Designing a minibinder against an actinomycete DUF7691 domain

A methionine, set among acidic residues on a helix, marks the site examined here on the DUF7691 domain-containing protein from Actinomycetes. Beside it lie strands with small nonpolar side chains and a tyrosine, and another helix bearing an arginine.

Target sequence: MSYTLAFYTAPLDELTARLEEQGDKGDTEVVAKRAVEFLRELGAPVDAVDHSSAGGEWFRDHFVDEVLGGLIGRDTAAHLVERPLAGTQWSGYPSMGWLTRDEVAAAVAALDEAGDEPLADADDPESEEMLELVNDILHMAAETGQDVVTVYS

Starting binder, 80 residues: SLRRRLIEAIRRADFKAFRKVLLAQFRELAERVTSPEARRDYEDFIKYKNEFVWARIEGEPPSPELKEALVEAYERVLRH

Folding the sequences together gives this model.
Amino acid sequence: MSYTLAFYTAPLDELTARLEEQGDKGDTEVVAKRAVEFLRELGAPVDAVDHSSAGGEWFRDHFVDEVLGGLIGRDTAAHLVERPLAGTQWSGYPSMGWLTRDEVAAAVAALDEAGDEPLADADDPESEEMLELVNDILHMAAETGQDVVTVYS
Amino acid sequence: SLRRRLIEAIRRADFKAFRKVLLAQFRELAERVTSPEARRDYEDFIKYKNEFVWARIEGEPPSPELKEALVEAYERVLRH
């Protein structure tokens, strides 16, 4: 069994409005499923990363919090993976995260300031690969001035 | 060339290569949108690109028909 973090660009305000109209804020699986349906209509998929169910603590506590958070800020990294949306609070699975276009631009600036050194850490090749993917995705979103939305499922 | 590399990545369904090569030219492709015809071609390319990436997200190989539609749409954008 594996978990997937899927990345999208989308107009966050329109996504939020569509979700608020639905009224099913207490069932996180239903909200996430509807969000993906709206993302297919409103947004653009970019890519996804997978990890095994045994890797969940590594993903959250090491990659997101320490590796990515050390580069773009811990709050920003956490929000990329999990952040309340349209009145829905997440409890880890499924979850959704998001960054506004201004937050994406700030994260890209932080990644550019860090340079290539974090991407070349031979002692942590799994983090290097995932960081490379996140770096590419955020740069793509920044090039088009777009909000980023994620779905962890 | 970026053109050859992107077409190869599409045909091989190499999503990592696709992402990297598309990022390298994405601004240039957008800059080609200088007329209503170029906009229609660009929007068509974006439609097929999104369907191609949805195959990645859903864990299913993109169909040969989708791959070729994406290649053709990309080449139409390049002609502007």

All structures and binding changes were computed by modelling, and none was measured experimentally.

The starting binder's helix 2 presented K16, R19, K20 and R27 to the target's acids, and L22 and L23 to the methionine, M140. Helix 3 laid V53, W54 and I57 around target P45. Each mutant was made from and compared with the baseline, the best design up to that point. Replacements always refer to the binder.

F15L/R19Y was predicted to weaken binding severely. The mutant could not be placed on the target with confidence, so its contacts were unknown. In helix 2, F15 had only grazed target D47, whereas R19 had lain against L133 and formed salt bridges with D47 and D136. Removing a positive charge from between those acids was a plausible cause, although F15L may have contributed.

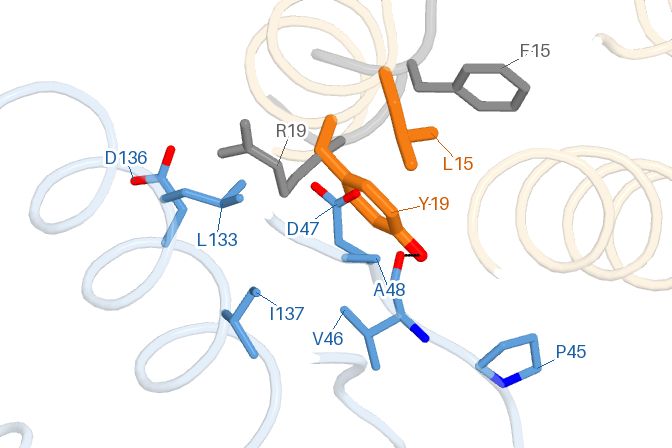
R19Y and F15L near target D47, L133 and D136, with old side chains gray, new ones orange and target residues blue. The close-ups each come from a single predicted structure, whose polar contacts are dashed; the text goes by what most predictions agree on, which may be fewer bonds.

R27Y/N50D left predicted binding about the same, and the baseline stayed. In helix 2, Y27 rested against target E143 in place of the arginine's salt bridge. In helix 3, the new aspartate kept the asparagine's contact with target P45 but not A44. Binder L22 also lost M140, and L23 lost H139. The E143 salt bridge appeared dispensable, at least in this combination.

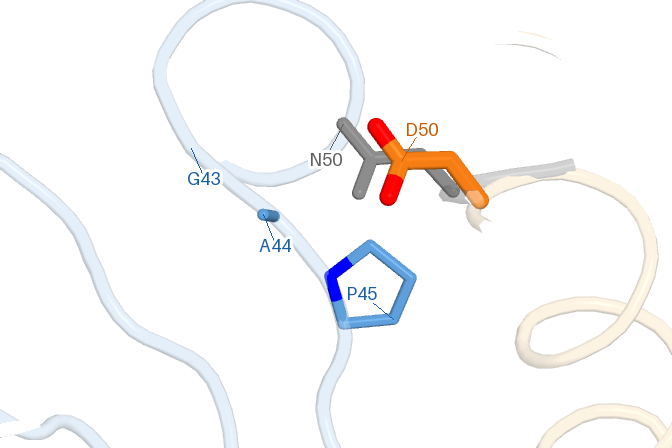
N50D beside target G43, A44 and P45.

R5E/F26L was predicted to strengthen binding and became the baseline. Position 5, in helix 1, had no lasting target contact with either side chain. In helix 2, F26 had leaned on target T144, while L26 met M140, a suitably nonpolar partner. That shift may have outweighed binder I57's loss of contact with target Y8, though an indirect effect of R5E could not be excluded.

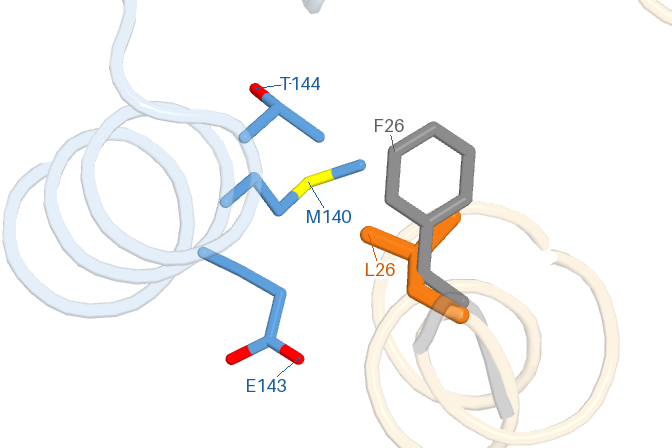
F26L with target M140, E143 and T144.

For K20Y/R27M, the prediction was much weaker binding. K20 had formed salt bridges with target E132 and D136; tyrosine offered a hydrogen bond to E132 and packing against D136, but no charge. M27 likewise touched E143 without pairing with it, and binder L23 and L26 lost H139 and M140, respectively. Since an uncharged residue at 27 had been tolerated earlier, K20Y was the likelier culprit.

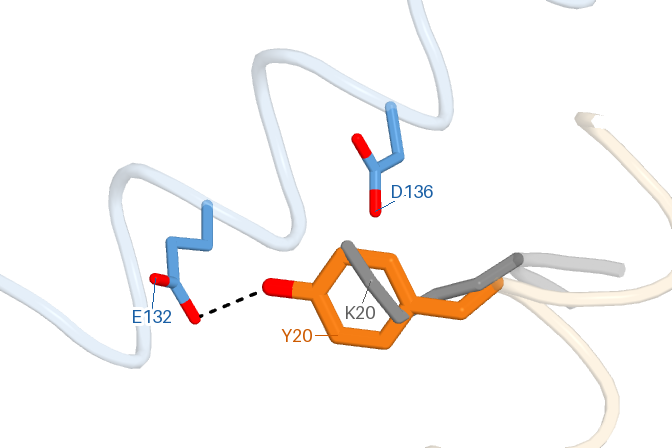
K20Y next to target E132 and D136.

A30M/E60R was predicted to be advantageous, and both replacements were carried forward. Methionine extended helix 2's reach just far enough to brush target E143 and T144, which alanine had not. Loop position 60 held no steady contact before or after. Making the binder more positive may have suited this acidic target, but the contacts did little to explain the gain.

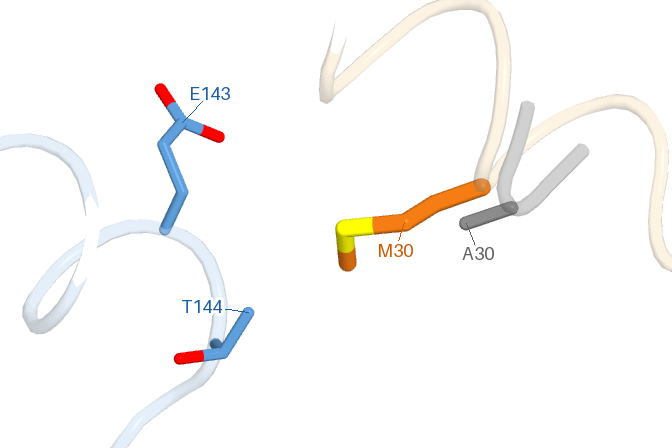
A30M near target E143 and T144.

W54L/R56Q, in helix 3, weakened predicted binding. W54 had spanned target Y8, V36, R40 and P45, of which leucine reached only R40. Glutamine reduced R56's salt bridges with target D47 and D50, and its hold on A48, to a hydrogen bond with D47. Binder I57 gained contact with D47, while E51 lost a salt bridge that the baseline had formed with R40. Less nonpolar coverage and less charge pairing could each have hurt.

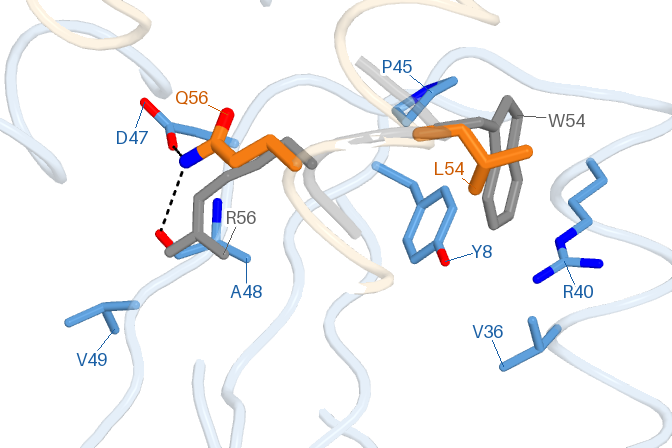
W54L and R56Q among target Y8, V36, R40, P45, D47 and A48.

F15L/E58Y was predicted to be highly damaging. The binder adopted a different pose, in which Y58 of helix 3 hydrogen-bonded to target E126, the former glutamate's salt bridge with R40 was gone, and L15 lacked even a slight contact with D47. That bridge may have helped orient the binder. However, F15L had now appeared in two badly affected mutants, so the smaller side chain was also suspect.

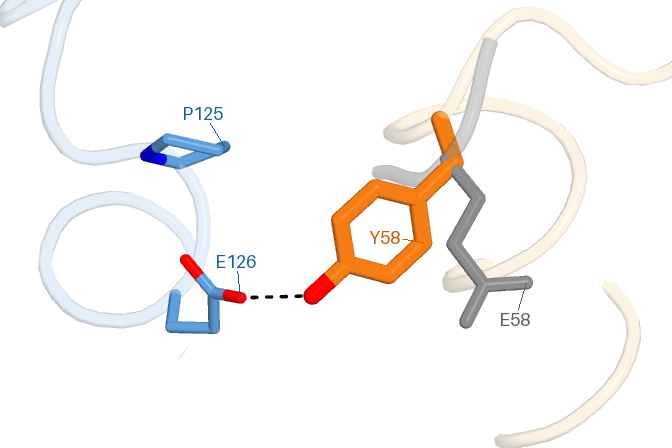
E58Y near target P125 and E126, with the old binder laid onto the new pose.

With F15Y/V21A/I46V, binding was predicted to strengthen, and this mutant took over as the baseline. Y15 skimmed target D47 just as phenylalanine had. Binder positions 21, in helix 2, and 46, in helix 3, stayed out of steady contact, and R56 lost its salt bridge with target D50. The contacts did not account for the improvement, which may have arisen within the binder itself.

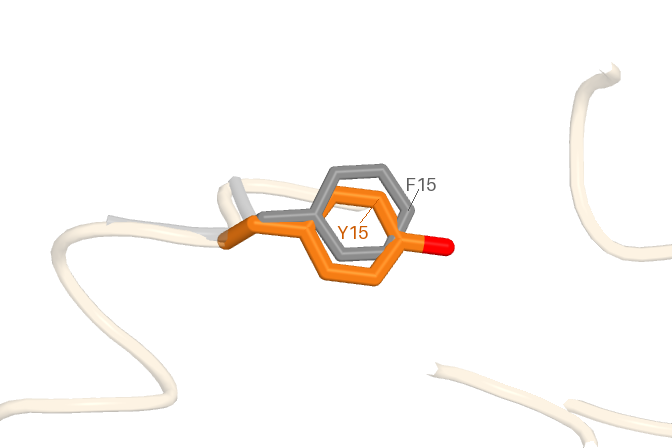
F15Y, with no target residue close enough to be drawn.

K16R/K20R/E58P was predicted to weaken binding. Both arginines preserved the lysines' salt bridges, R16 with target E132 and R20 with E132 and D136, and binder R19 added one with E132. The losses fell in helix 3, where P58 and E51 no longer paired with target R40, W54 left V36 and I57 left P45. Proline lacks both the charge and the backbone hydrogen that a helix uses, making E58P the more probable cause.

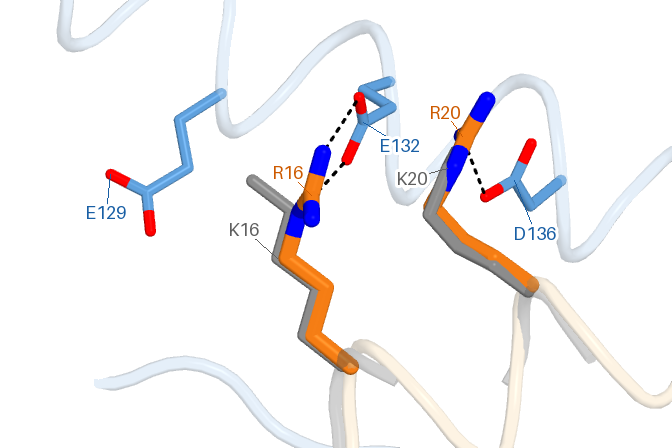
K20R and K16R facing target E129, E132 and D136.

A large loss of predicted binding followed K16A/R19E/E51T. A16 gave up the salt bridge with target E132 and scarcely reached L133. E19 put a negative charge beside D47, where arginine had joined D47 and D136, and T51 surrendered the pairing with R40. Binder K20 also lost its bridge to D136, and L26 and R27 lost packing against M140 and E143. Charge reversal at 19 looked especially unsuitable, but every replacement removed a favorable pairing.

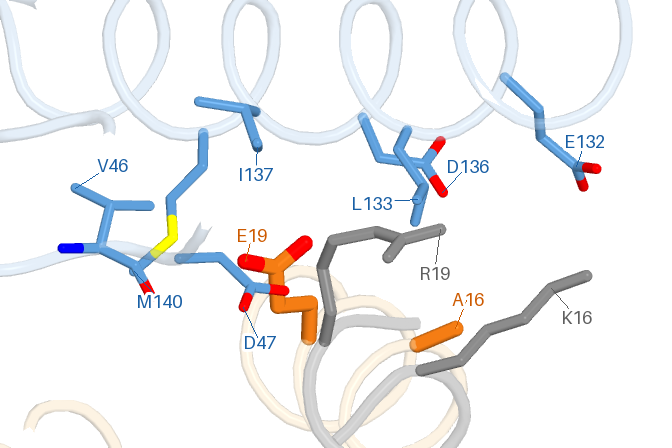
R19E and K16A near target D47, E132, L133 and D136.

K16N/K20N/M30R was also predicted to weaken binding greatly. The short, neutral asparagines made only faint contact with target L133 and D136, where the lysines had paired with E132 and, for K20, D136. R30 hydrogen-bonded to the backbone of E143, and R56 regained target D50. Binder R19's packing shifted from D136 to M140, while L26 and R27 slipped from M140 and E143. Added charge at 30 apparently could not substitute for charge at 16 and 20.

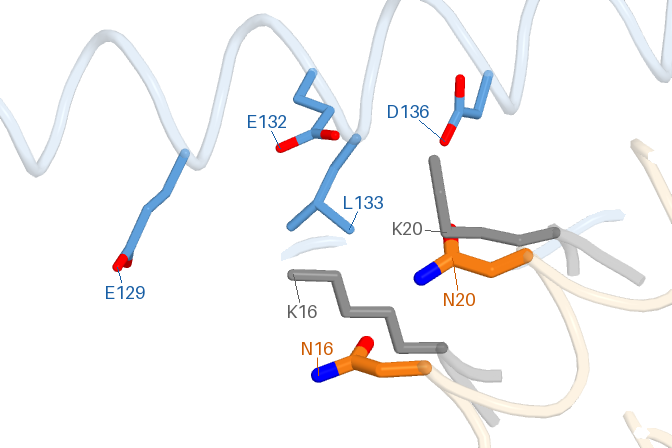
K20N and K16N opposite target E129, E132, L133 and D136.

L6M/Y15W/A21V was predicted to be tolerated, with no clear gain, and was not kept. Positions 6, in helix 1, and 21 remained without steady target contact, and W15 touched D47 as lightly as tyrosine had. Binder R19 gained M140 and R56 regained target D50, while I57 lost Y8. Position 15 seemed able to accommodate a larger aromatic ring.

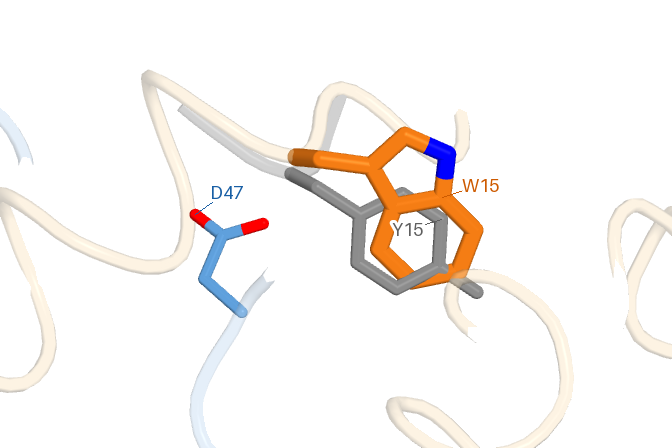
Y15W beside target D47.

V53R/W54K sharply weakened predicted binding. The pose changed: V53 had rested against target P45 and V46, and W54 against Y8, V36, R40 and P45, but R53 now paired with D47 and touched E129, while K54 paired with target D50. The charged side chains probably suited the nonpolar patch poorly, and their new salt bridges did not compensate for leaving it.

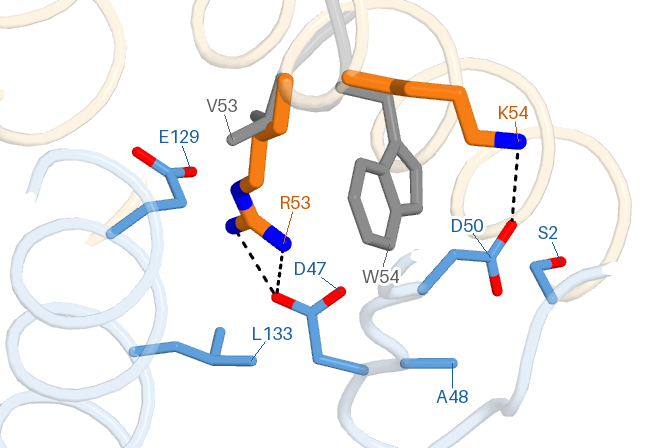
W54K and V53R near target D47, D50 and E129, with the old binder laid onto the new pose.

The prediction for K16R/L23D was one of heavy damage. R16 kept the salt bridge with target E132. L23 had nestled against D136, H139 and M140, whereas aspartate barely reached M140. Binder L22 and L26 lost M140 too, and R27 lost packing against E143, although R56 regained target D50. An acid placed between a methionine and an aspartate was the likely problem, costing nonpolar contact and inviting repulsion.

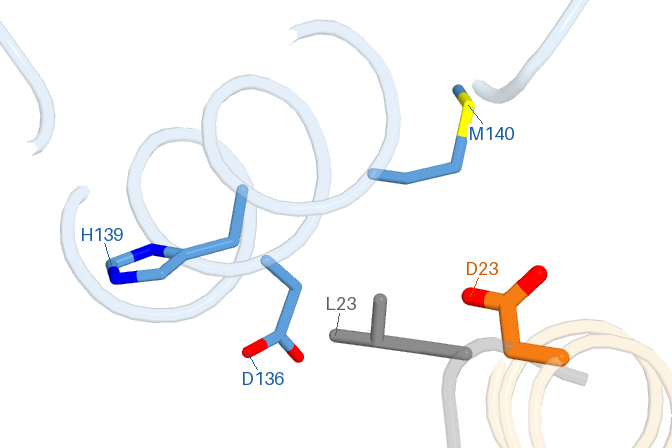
L23D against target D136, H139 and M140.

L26F/R60N was predicted to weaken binding. Restoring phenylalanine exchanged L26's contact with target M140 for T144 while keeping E143. N60 had no steady contact, which removed R60's unfavorable proximity to target R40, and R56 regained target D50, yet neither change was enough. The result agreed with the earlier gains involving L26 and R60 without separating their contributions.

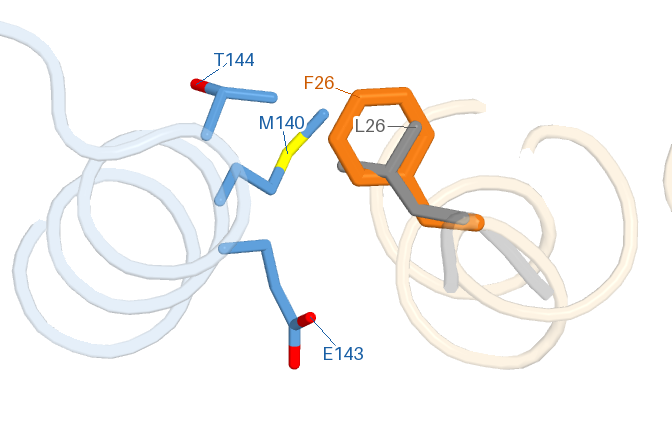
L26F with target M140, E143 and T144.

L22F/E58A came out as damaging to predicted binding. F22 still met target M140, but binder L26 no longer did, perhaps crowded by the ring. A58 could not pair with target R40 as glutamate had. Binder R19 gained M140, R56 regained target D50, and R60 was no longer close to R40. Either replacement could have been responsible, though every mutant lacking E58 had fared worse.

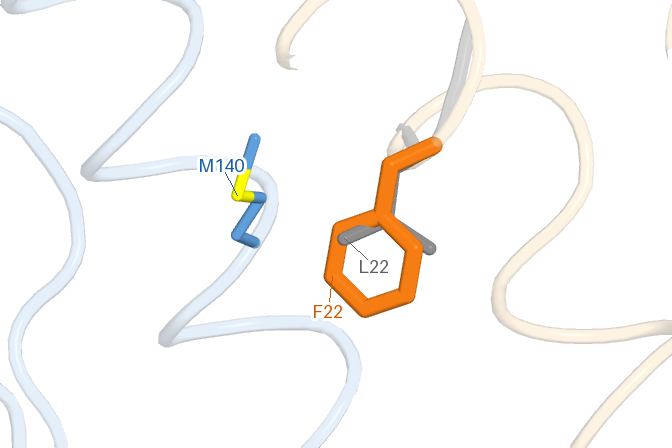
L22F next to target M140.

W54D/R56Y was predicted to weaken binding drastically. Of the tryptophan's partners, aspartate kept only target P45. Y56 lay against A48 but lost arginine's hydrogen bond to its backbone and the salt bridge with D47. Binder E51 and R60 moved away from target R40, and I57 from Y8. The loss exceeded that of W54L/R56Q, consistent with a small acid covering this patch even less well than leucine, although position 56 also differed.

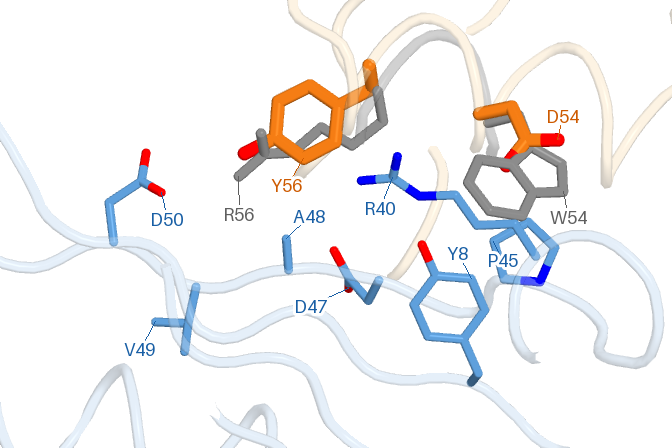
W54D and R56Y among target Y8, R40, P45, D47 and A48.

The best design carried R5E/F15Y/V21A/F26L/A30M/I46V/E60R. Its interface was modelled with confidence, and it was predicted to bind far better than the starting binder.

Final sequence: SLRRELIEAIRRADYKAFRKALLAQLRELMERVTSPEARRDYEDFVKYKNEFVWARIEGRPPSPELKEALVEAYERVLRH

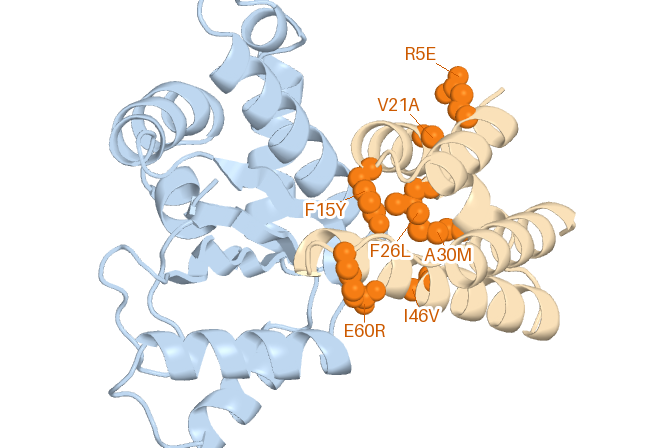
The final complex, with the target pale blue, the binder pale orange and side chains that differ from the start shown as orange spheres.

On helix 2, the predictions favored long, positive side chains at binder positions 16, 19 and 20, facing target D47, E132 and D136, and leucines at 22, 23 and 26 around M140. Charge at 27 seemed less important, and the better designs had an aromatic residue at 15. On helix 3, they favored a small nonpolar residue at 53 and tryptophan at 54, alongside the unvaried I57, over the patch formed by target Y8, V36 and P45. Around these, R56 paired with target D47, and E51 and E58 with R40.

Because replacements always came in groups, these preferences remained inferences, and the gains came from mutants that left the main contacts in place. The predictions argued against neutral or acidic residues opposite the E132 and D136 cluster, charges at 23, 53 or 54, phenylalanine at 22 or 26, leucine at 15, and giving up the glutamate at 58.